Recognition of a Desulfovibrio phosphohydrolase by a nanobody

The starting design was a nanobody seated on a mostly helical face of its target, a phosphohydrolase from Desulfovibrio. All structures and binding effects described here came from computation, not experiment.

Target: MKCTSRSDSSTAGTSRPLADLPRLPGLGRQANTVPGDEACFALWDKYDMLPNIRRHSLLVAHIATSLAARAADLGFGVNVDEVRAGGLLHDIAKTYCVRHGGSHAQVGAAWTVAETGNYAIAQGVMMHVWWPWPLPEGSSICALPFFVMYADKRVRHDACVSLEERYDDLLGRYGHSEAAREGIYAAFRQGKNIESALSAQLGWTLYEDSFDCGRLVP

Starting design: EVQLVESGGGVVQPGRSLRLSCAASGFTLKYGLMHWVRQAPGKGLEWIGNIFFEDYTKYNPSLKSLVTISRDDSTNTLYLQMNSLRAEDTAIYYCARGIPSGRRYNFKYWGKGTLVTVSS

Predicted complex (target, then binder):
Amino acid sequence: MKCTSRSDSSTAGTSRPLADLPRLPGLGRQANTVPGDEACFALWDKYDMLPNIRRHSLLVAHIATSLAARAADLGFGVNVDEVRAGGLLHDIAKTYCVRHGGSHAQVGAAWTVAETGNYAIAQGVMMHVWWPWPLPEGSSICALPFFVMYADKRVRHDACVSLEERYDDLLGRYGHSEAAREGIYAAFRQGKNIESALSAQLGWTLYEDSFDCGRLVP
Amino acid sequence: EVQLVESGGGVVQPGRSLRLSCAASGFTLKYGLMHWVRQAPGKGLEWIGNIFFEDYTKYNPSLKSLVTISRDDSTNTLYLQMNSLRAEDTAIYYCARGIPSGRRYNFKYWGKGTLVTVSS
């Protein structure tokens, strides 16, 4: 049970800005730059993203954009272009961190701020692996971090998969200790909760959907 | 070494129920994605359903009302409960582990199968 009663009668079905969510410091000072596809691809070249990570990022952006477009059609205040850029950039630091170590989410968020000044996109990049706060209720789940995070969890390498398939793959590759397995399970549960919440808000049975990804990747 | 061994097959009359077992060794069932798949004589493979962590299950829509997948973590055993069996359910039943790679049904680990014959 929620500890505080929230009166939602005045805003049911209306998107809430990220003001209702924990935020990275500096969100109110962003430059509001939203890079288009060509600008994002130029950043991919600048940061030497490997071809497989580019293919992965295209699928993530496709799914995230599809969810955001549906949300916008339903009247939620979603910036679809911003969500798409978040999908394209979420792994911008992955090649670097594969080579040198470190957290690709943290490094990628820093690079996103440096390149775009857009803290909303940067927060999506920062938090795409794990959202460290309680999930928002109602229409607030229809926001960039959750579209990008969910889309990322629905893509294994360069193929669209179920959350179950995605996390079974992660268990096989990284689940060699109880601590690692516990972390993977926690992320799976979070993914399923986001899926359920988005499905309810979007009127869309997401766990059954392939998002037409087969035409984009074999 | 991962091993999967199915059992519980045999001849059963139409309309009856049957429970198949899949004993797993070399890994802990509750931590992995497990599937049941069947192959009728002369036919291709047909996915029945799967089970994952915390008993998240998904079923072939055409079989959904007729089958239940479960597991017993204490014995590391996967189960397929089949009800209202029909002649068309005659098949070799397999358990499998993982995500199919490449072509459909190319799972990394398969059992040897157990034959179910539905016959009056």

Residues are numbered sequentially along each chain, not by an antibody scheme. The binder's CDR2 loop laid F52, F53 and Y56 around target F188, while binder E54 formed a salt bridge with target R189. From CDR1, L33 lay on the target's acidic E164, E165 and D168, and Y31 rested on target R181 and Y185. CDR3 met the same acidic stretch through I99.

1. The first mutant was Y31Q/L33V/I99V. Binder Y31 had lain against target R181 and Y185, L33 against the acidic stretch, and I99 against target E165 and D169. It was expected to be a weaker binder than the start, which remained the running best. No reliable pose emerged; shrinking three contact residues together may have removed too much packing.

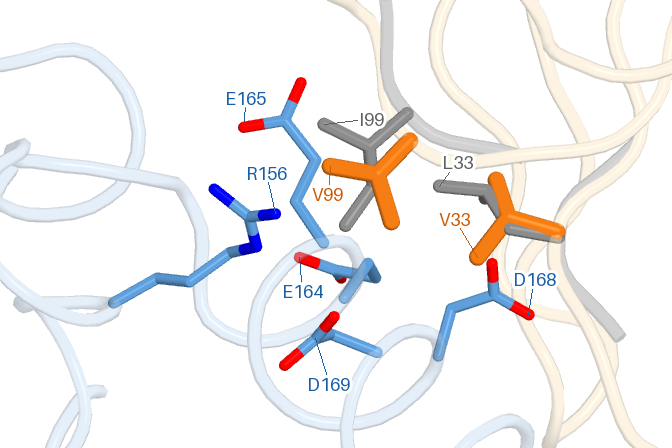
I99V and L33V laid onto the earlier pose near target E164, E165, D168 and D169, with old side chains gray, new ones orange and target residues blue. The close-ups each come from a single predicted structure, whose polar contacts are dashed; the discussion ignores those that don't recur across predictions.

2. Y31W enlarged the ring that rested on target R181 and Y185. The change was predicted to be tolerated, without benefit, and was not kept. Its placement was uncertain, so no contacts could be assigned to the tryptophan.

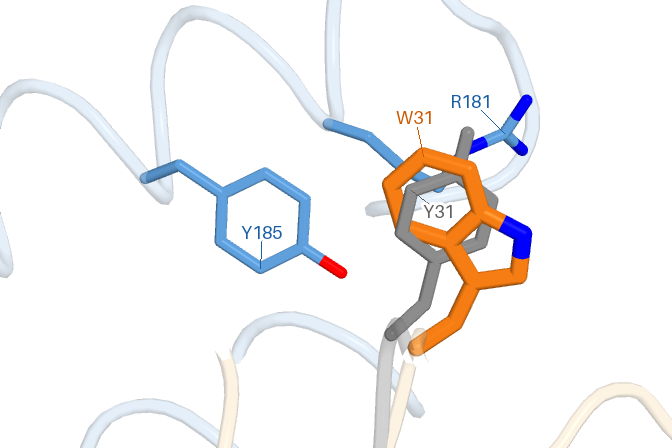
Y31W beside target R181 and Y185.

3. G32D/L33Y/I99V altered a glycine that grazed target D168 and both aliphatic residues on the acidic stretch. The prediction was for a weaker binder, and the start was retained. The mutant could not be placed reliably. An added carboxylate near target D168 or crowding by the tyrosine could have been responsible.

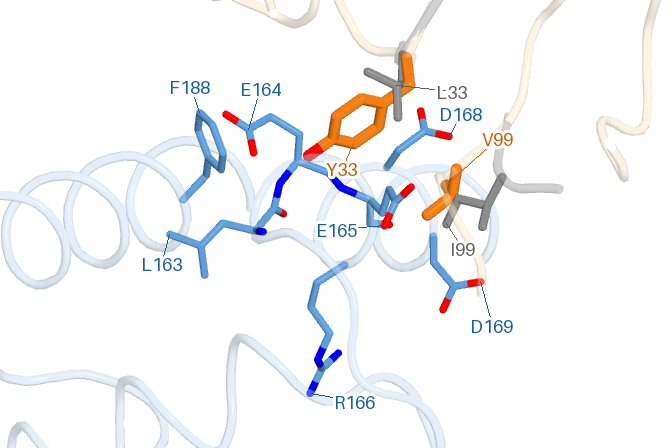
L33Y and I99V laid onto the earlier pose near target E164, E165, D168 and D169.

4. Y31R exchanged the tyrosine on target R181 and Y185 for a long, positive side chain. This was predicted to be advantageous, and the mutant became the running best. The arginine lay against target R181 despite their like charges, and binder R97 gained a salt bridge to target D168. Guanidinium groups can stack, and the new bridge may have outweighed any repulsion.

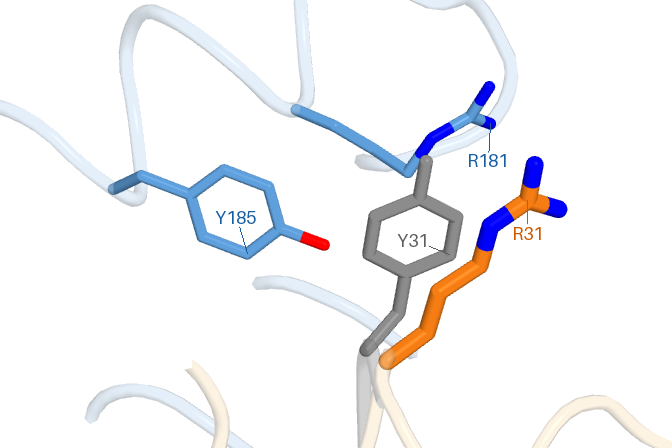
Y31R beside target R181 and Y185.

5. G102R added a side chain at a CDR3 position with no lasting target contact. Predicted binding was about the same, and the running best stood. The arginine only brushed target G214, probably too lightly to matter.

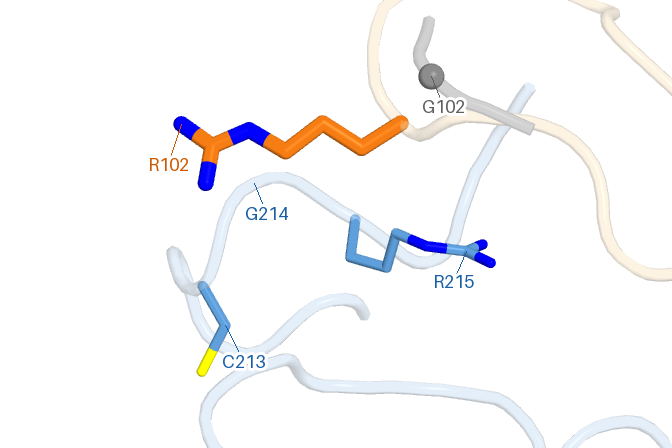
G102R near target C213, G214 and R215, with the old binder laid onto the new pose.

6. In R31N/G32F/I99P, the replaced residues had touched target R181, D168 (faintly) and D169, respectively. The combination was predicted to be severely damaging and was dropped. No dependable pose was found. Losing the arginine, adding a bulky hydrophobe beside an acid and restricting the CDR3 backbone were all possible causes, and could not be separated.

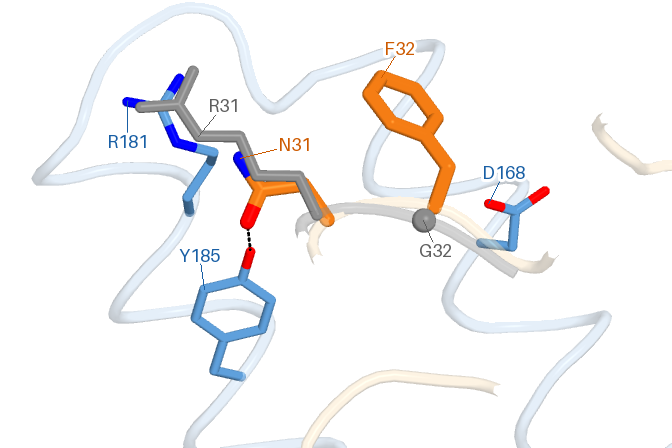
R31N and G32F near target D168, R181 and Y185.

7. K58S/S101G/G102R changed two CDR3 residues that lacked stable contacts, along with a lysine that lay on target Y207 and hydrogen-bonded to its backbone. Expected to be a stronger binder, this mutant became the running best. Binder S58 still lay on target Y207, without the hydrogen bond; G101 skimmed target R156, and R102 skimmed target D158 and A159. These light contacts did not explain the gain. G102R alone had been neutral, suggesting that at least one of the other changes was needed.

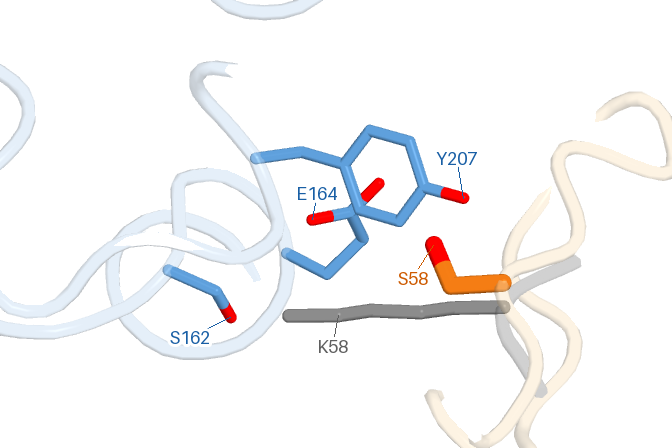
K58S among target S162, E164 and Y207.

8. T28P put proline at a CDR1 position that stood clear of the target. It was predicted to be tolerated but was not carried forward. The proline also stayed out of contact, and a new salt bridge between binder K64 and target E208 brought no evident benefit.

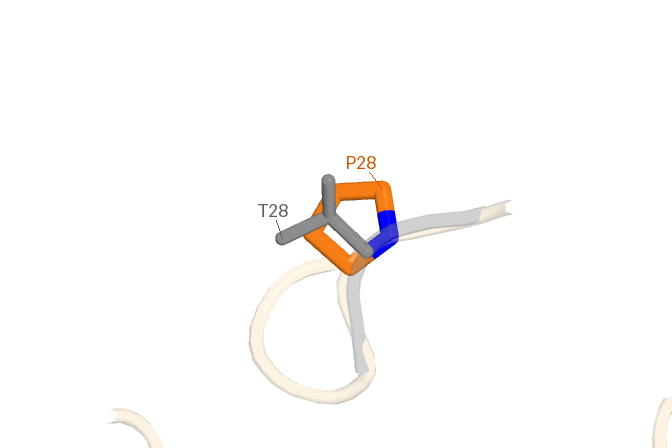
T28P, with no target residue near enough to be drawn.

9. P100G removed a proline ring that sat on target E165 and D169. The mutant was expected to bind about as well as the running best, which was retained. The glycine backbone hydrogen-bonded to target E165, binder R104 formed a salt bridge with the same residue, and the backbone of binder Y59 bonded to target Y207. These gains may merely have offset lost packing and greater loop flexibility.

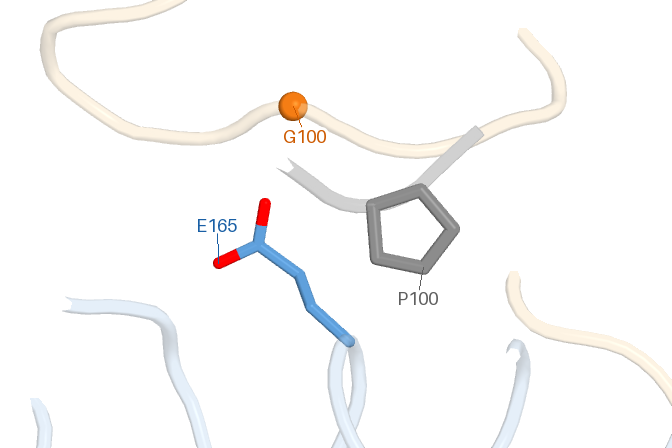
P100G beside target E165, with the old binder laid onto the new pose.

10. F52I/G101R/R104T replaced the ring lodged among target E164, Y167, D168, L171 and F188. Binder G101 had only grazed target R156, and R104 had no regular partner. A much weaker binder was predicted, and the changes were discarded. With no trustworthy pose, loss of the extensive packing of binder F52 was the likeliest explanation, though it was not isolated.

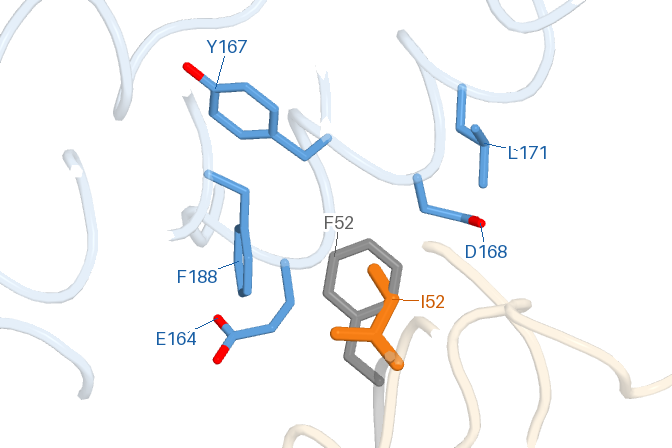
F52I amid target E164, Y167, D168, L171 and F188.

11. G32E placed an acid where glycine had lightly touched target D168. It was predicted to be damaging and was not kept. The two carboxylates lay close together, and target D168 lost both its hydrogen bond to the binder L33 backbone and its salt bridge to binder R97. Binder R31 also came off target R181. Charge repulsion probably unsettled this whole edge of the interface.

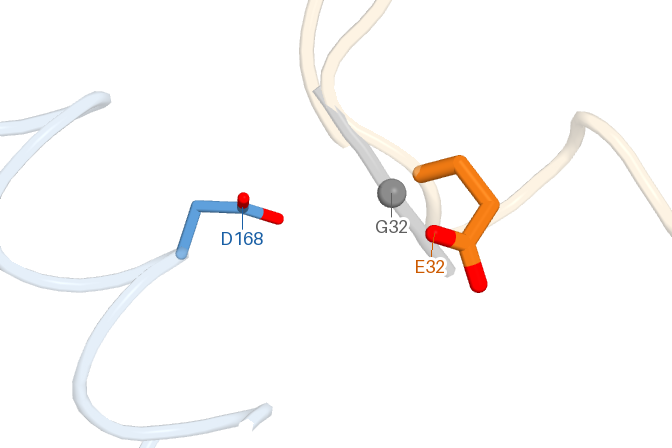
G32E beside target D168.

12. Y56A cut away the ring that covered target F188 and K192. This single change was predicted to be highly damaging, leaving the running best in place. No convincing pose remained. A methyl group presumably could not span the target's phenyl ring and lysine stalk as tyrosine had.

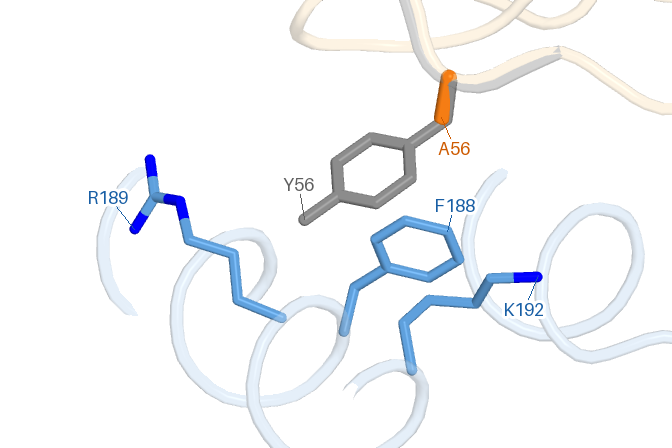
Y56A laid onto the earlier pose near target F188, R189 and K192.

13. Y56M/P100N/G101F changed the same tyrosine, the proline on target E165 and D169, and the glycine near target R156. The mutant was expected to be a weaker binder and was set aside. Yet methionine still covered target F188 and K192, the asparagine backbone bonded to target E165, and phenylalanine lay on target A159. Binder S58, Y59 and R102 gained hydrogen bonds too. The contacts did not account for the loss, although a flexible methionine may have been a poor substitute for a flat ring.

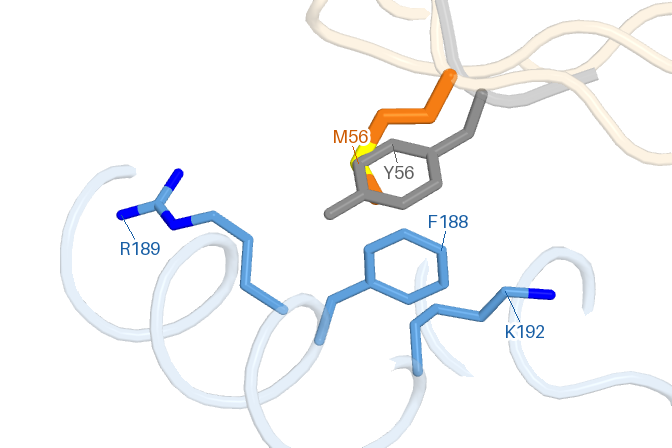
Y56M near target F188, R189 and K192.

14. R31K/L33N/P100Y replaced the arginine on target R181 and the leucine and proline on the acidic stretch, where the leucine backbone bonded to target D168. Together the changes were predicted to be very damaging, and none was kept. The pose was unresolved. As in earlier mutants lacking binder L33, the loss of its nonpolar packing was a plausible cause.

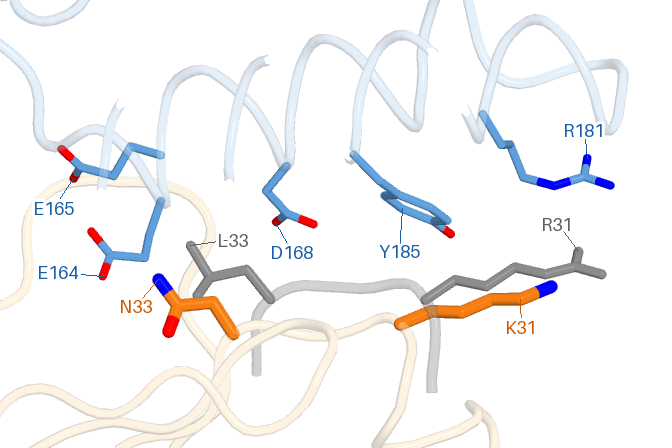
L33N and R31K near target E164, E165, D168, R181 and Y185.

15. G32H/I99P/P100G altered the glycine grazing target D168, an isoleucine that by then had no stable contact, and the proline on target E165 and D169. This mutant was expected to be a much stronger binder and became the running best. Histidine only brushed target D168, and neither new CDR3 residue held a contact, but the pose shifted. Binder R102 now hydrogen-bonded through its backbone to target E165 and also bonded to the backbone of target Y207. Binder R103 bonded to the backbone of target E208, while binder R97 lost its bridge to target D168. Moving the proline one place may have reshaped CDR3 and presented its arginines to the target, although no single change could be credited, and P100G alone had been neutral.

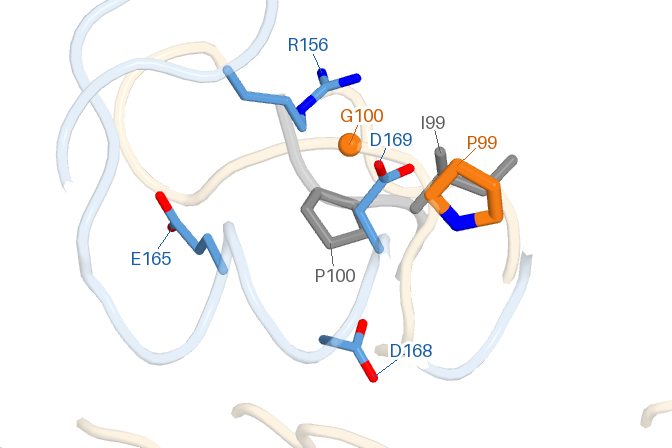
P100G and I99P near target R156, E165, D168 and D169.

16. Before F53L/Y59F/R103N, binder F53 lay on target Y185 and F188, and Y59 grazed target Y207. Binder R103 bonded to the target E208 backbone and rested on target S210, close to the like-charged target R154. The set was predicted to be damaging and was not adopted. Leucine kept both aromatic partners and the new phenylalanine skimmed target Y207 and E208, but asparagine held no contact. Losing the arginine's grip may have cost more than a new bridge from binder K64 to target E208 returned.

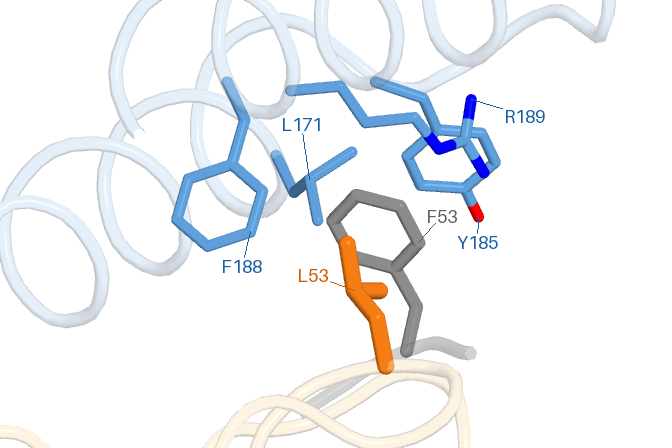
F53L near target L171, Y185, F188 and R189.

17. F52H/F53I/E54W replaced both phenylalanines around target F188 and the glutamate paired with target R189. The result was expected to be a far weaker binder, so the running best stood. It had no reliable pose, probably because the central hydrophobic packing and its neighbouring salt bridge were disturbed together.

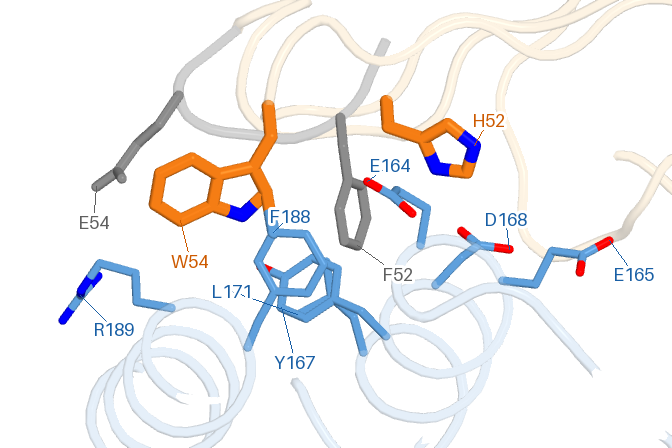
F52H and E54W near target Y167, D168, L171, F188 and R189.

18. F53W enlarged the ring on target Y185 and F188. It was predicted to be severely damaging and was rejected. Tryptophan retained both partners and also reached target R189, so lost contacts were not the explanation. The larger ring may have fitted only with strain.

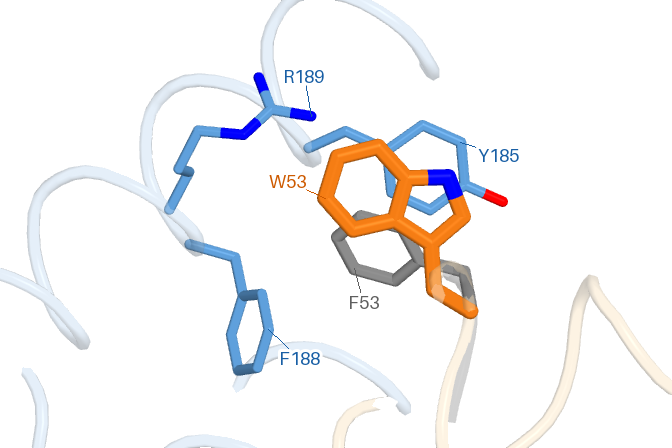
F53W beside target Y185, F188 and R189.

The best design overall was mutant 15, which carried Y31R/G32H/K58S/I99P/P100G/S101G/G102R and was expected to be a much stronger binder than the start.

Final design: EVQLVESGGGVVQPGRSLRLSCAASGFTLKRHLMHWVRQAPGKGLEWIGNIFFEDYTSYNPSLKSLVTISRDDSTNTLYLQMNSLRAEDTAIYYCARGPGGRRRYNFKYWGKGTLVTVSS

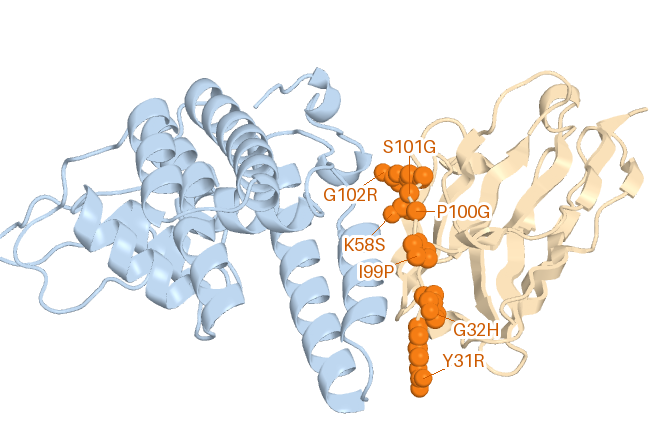
The final complex, with the target pale blue, the binder pale orange and side chains that differ from the start as orange spheres.

Against this target, the predictions favored an aromatic core of binder F52, F53 and Y56 around target F188, flanked by an acid at binder position 54 facing target R189. Single changes argued against tryptophan at 53 and alanine at 56. Support for keeping binder F52, E54 and L33, the leucine on the acidic stretch, came from their contacts and from combined changes only.

Around that core, the predictions favored arginine at binder position 31 and, as parts of combinations, histidine at 32 and serine at 58. They disfavored an acid at 32, next to target D168. In CDR3 they favored a proline and two glycines at 99 to 101, which touched little themselves, followed by arginines at 102 and 103 able to hydrogen-bond to the target backbone at Y207 and E208.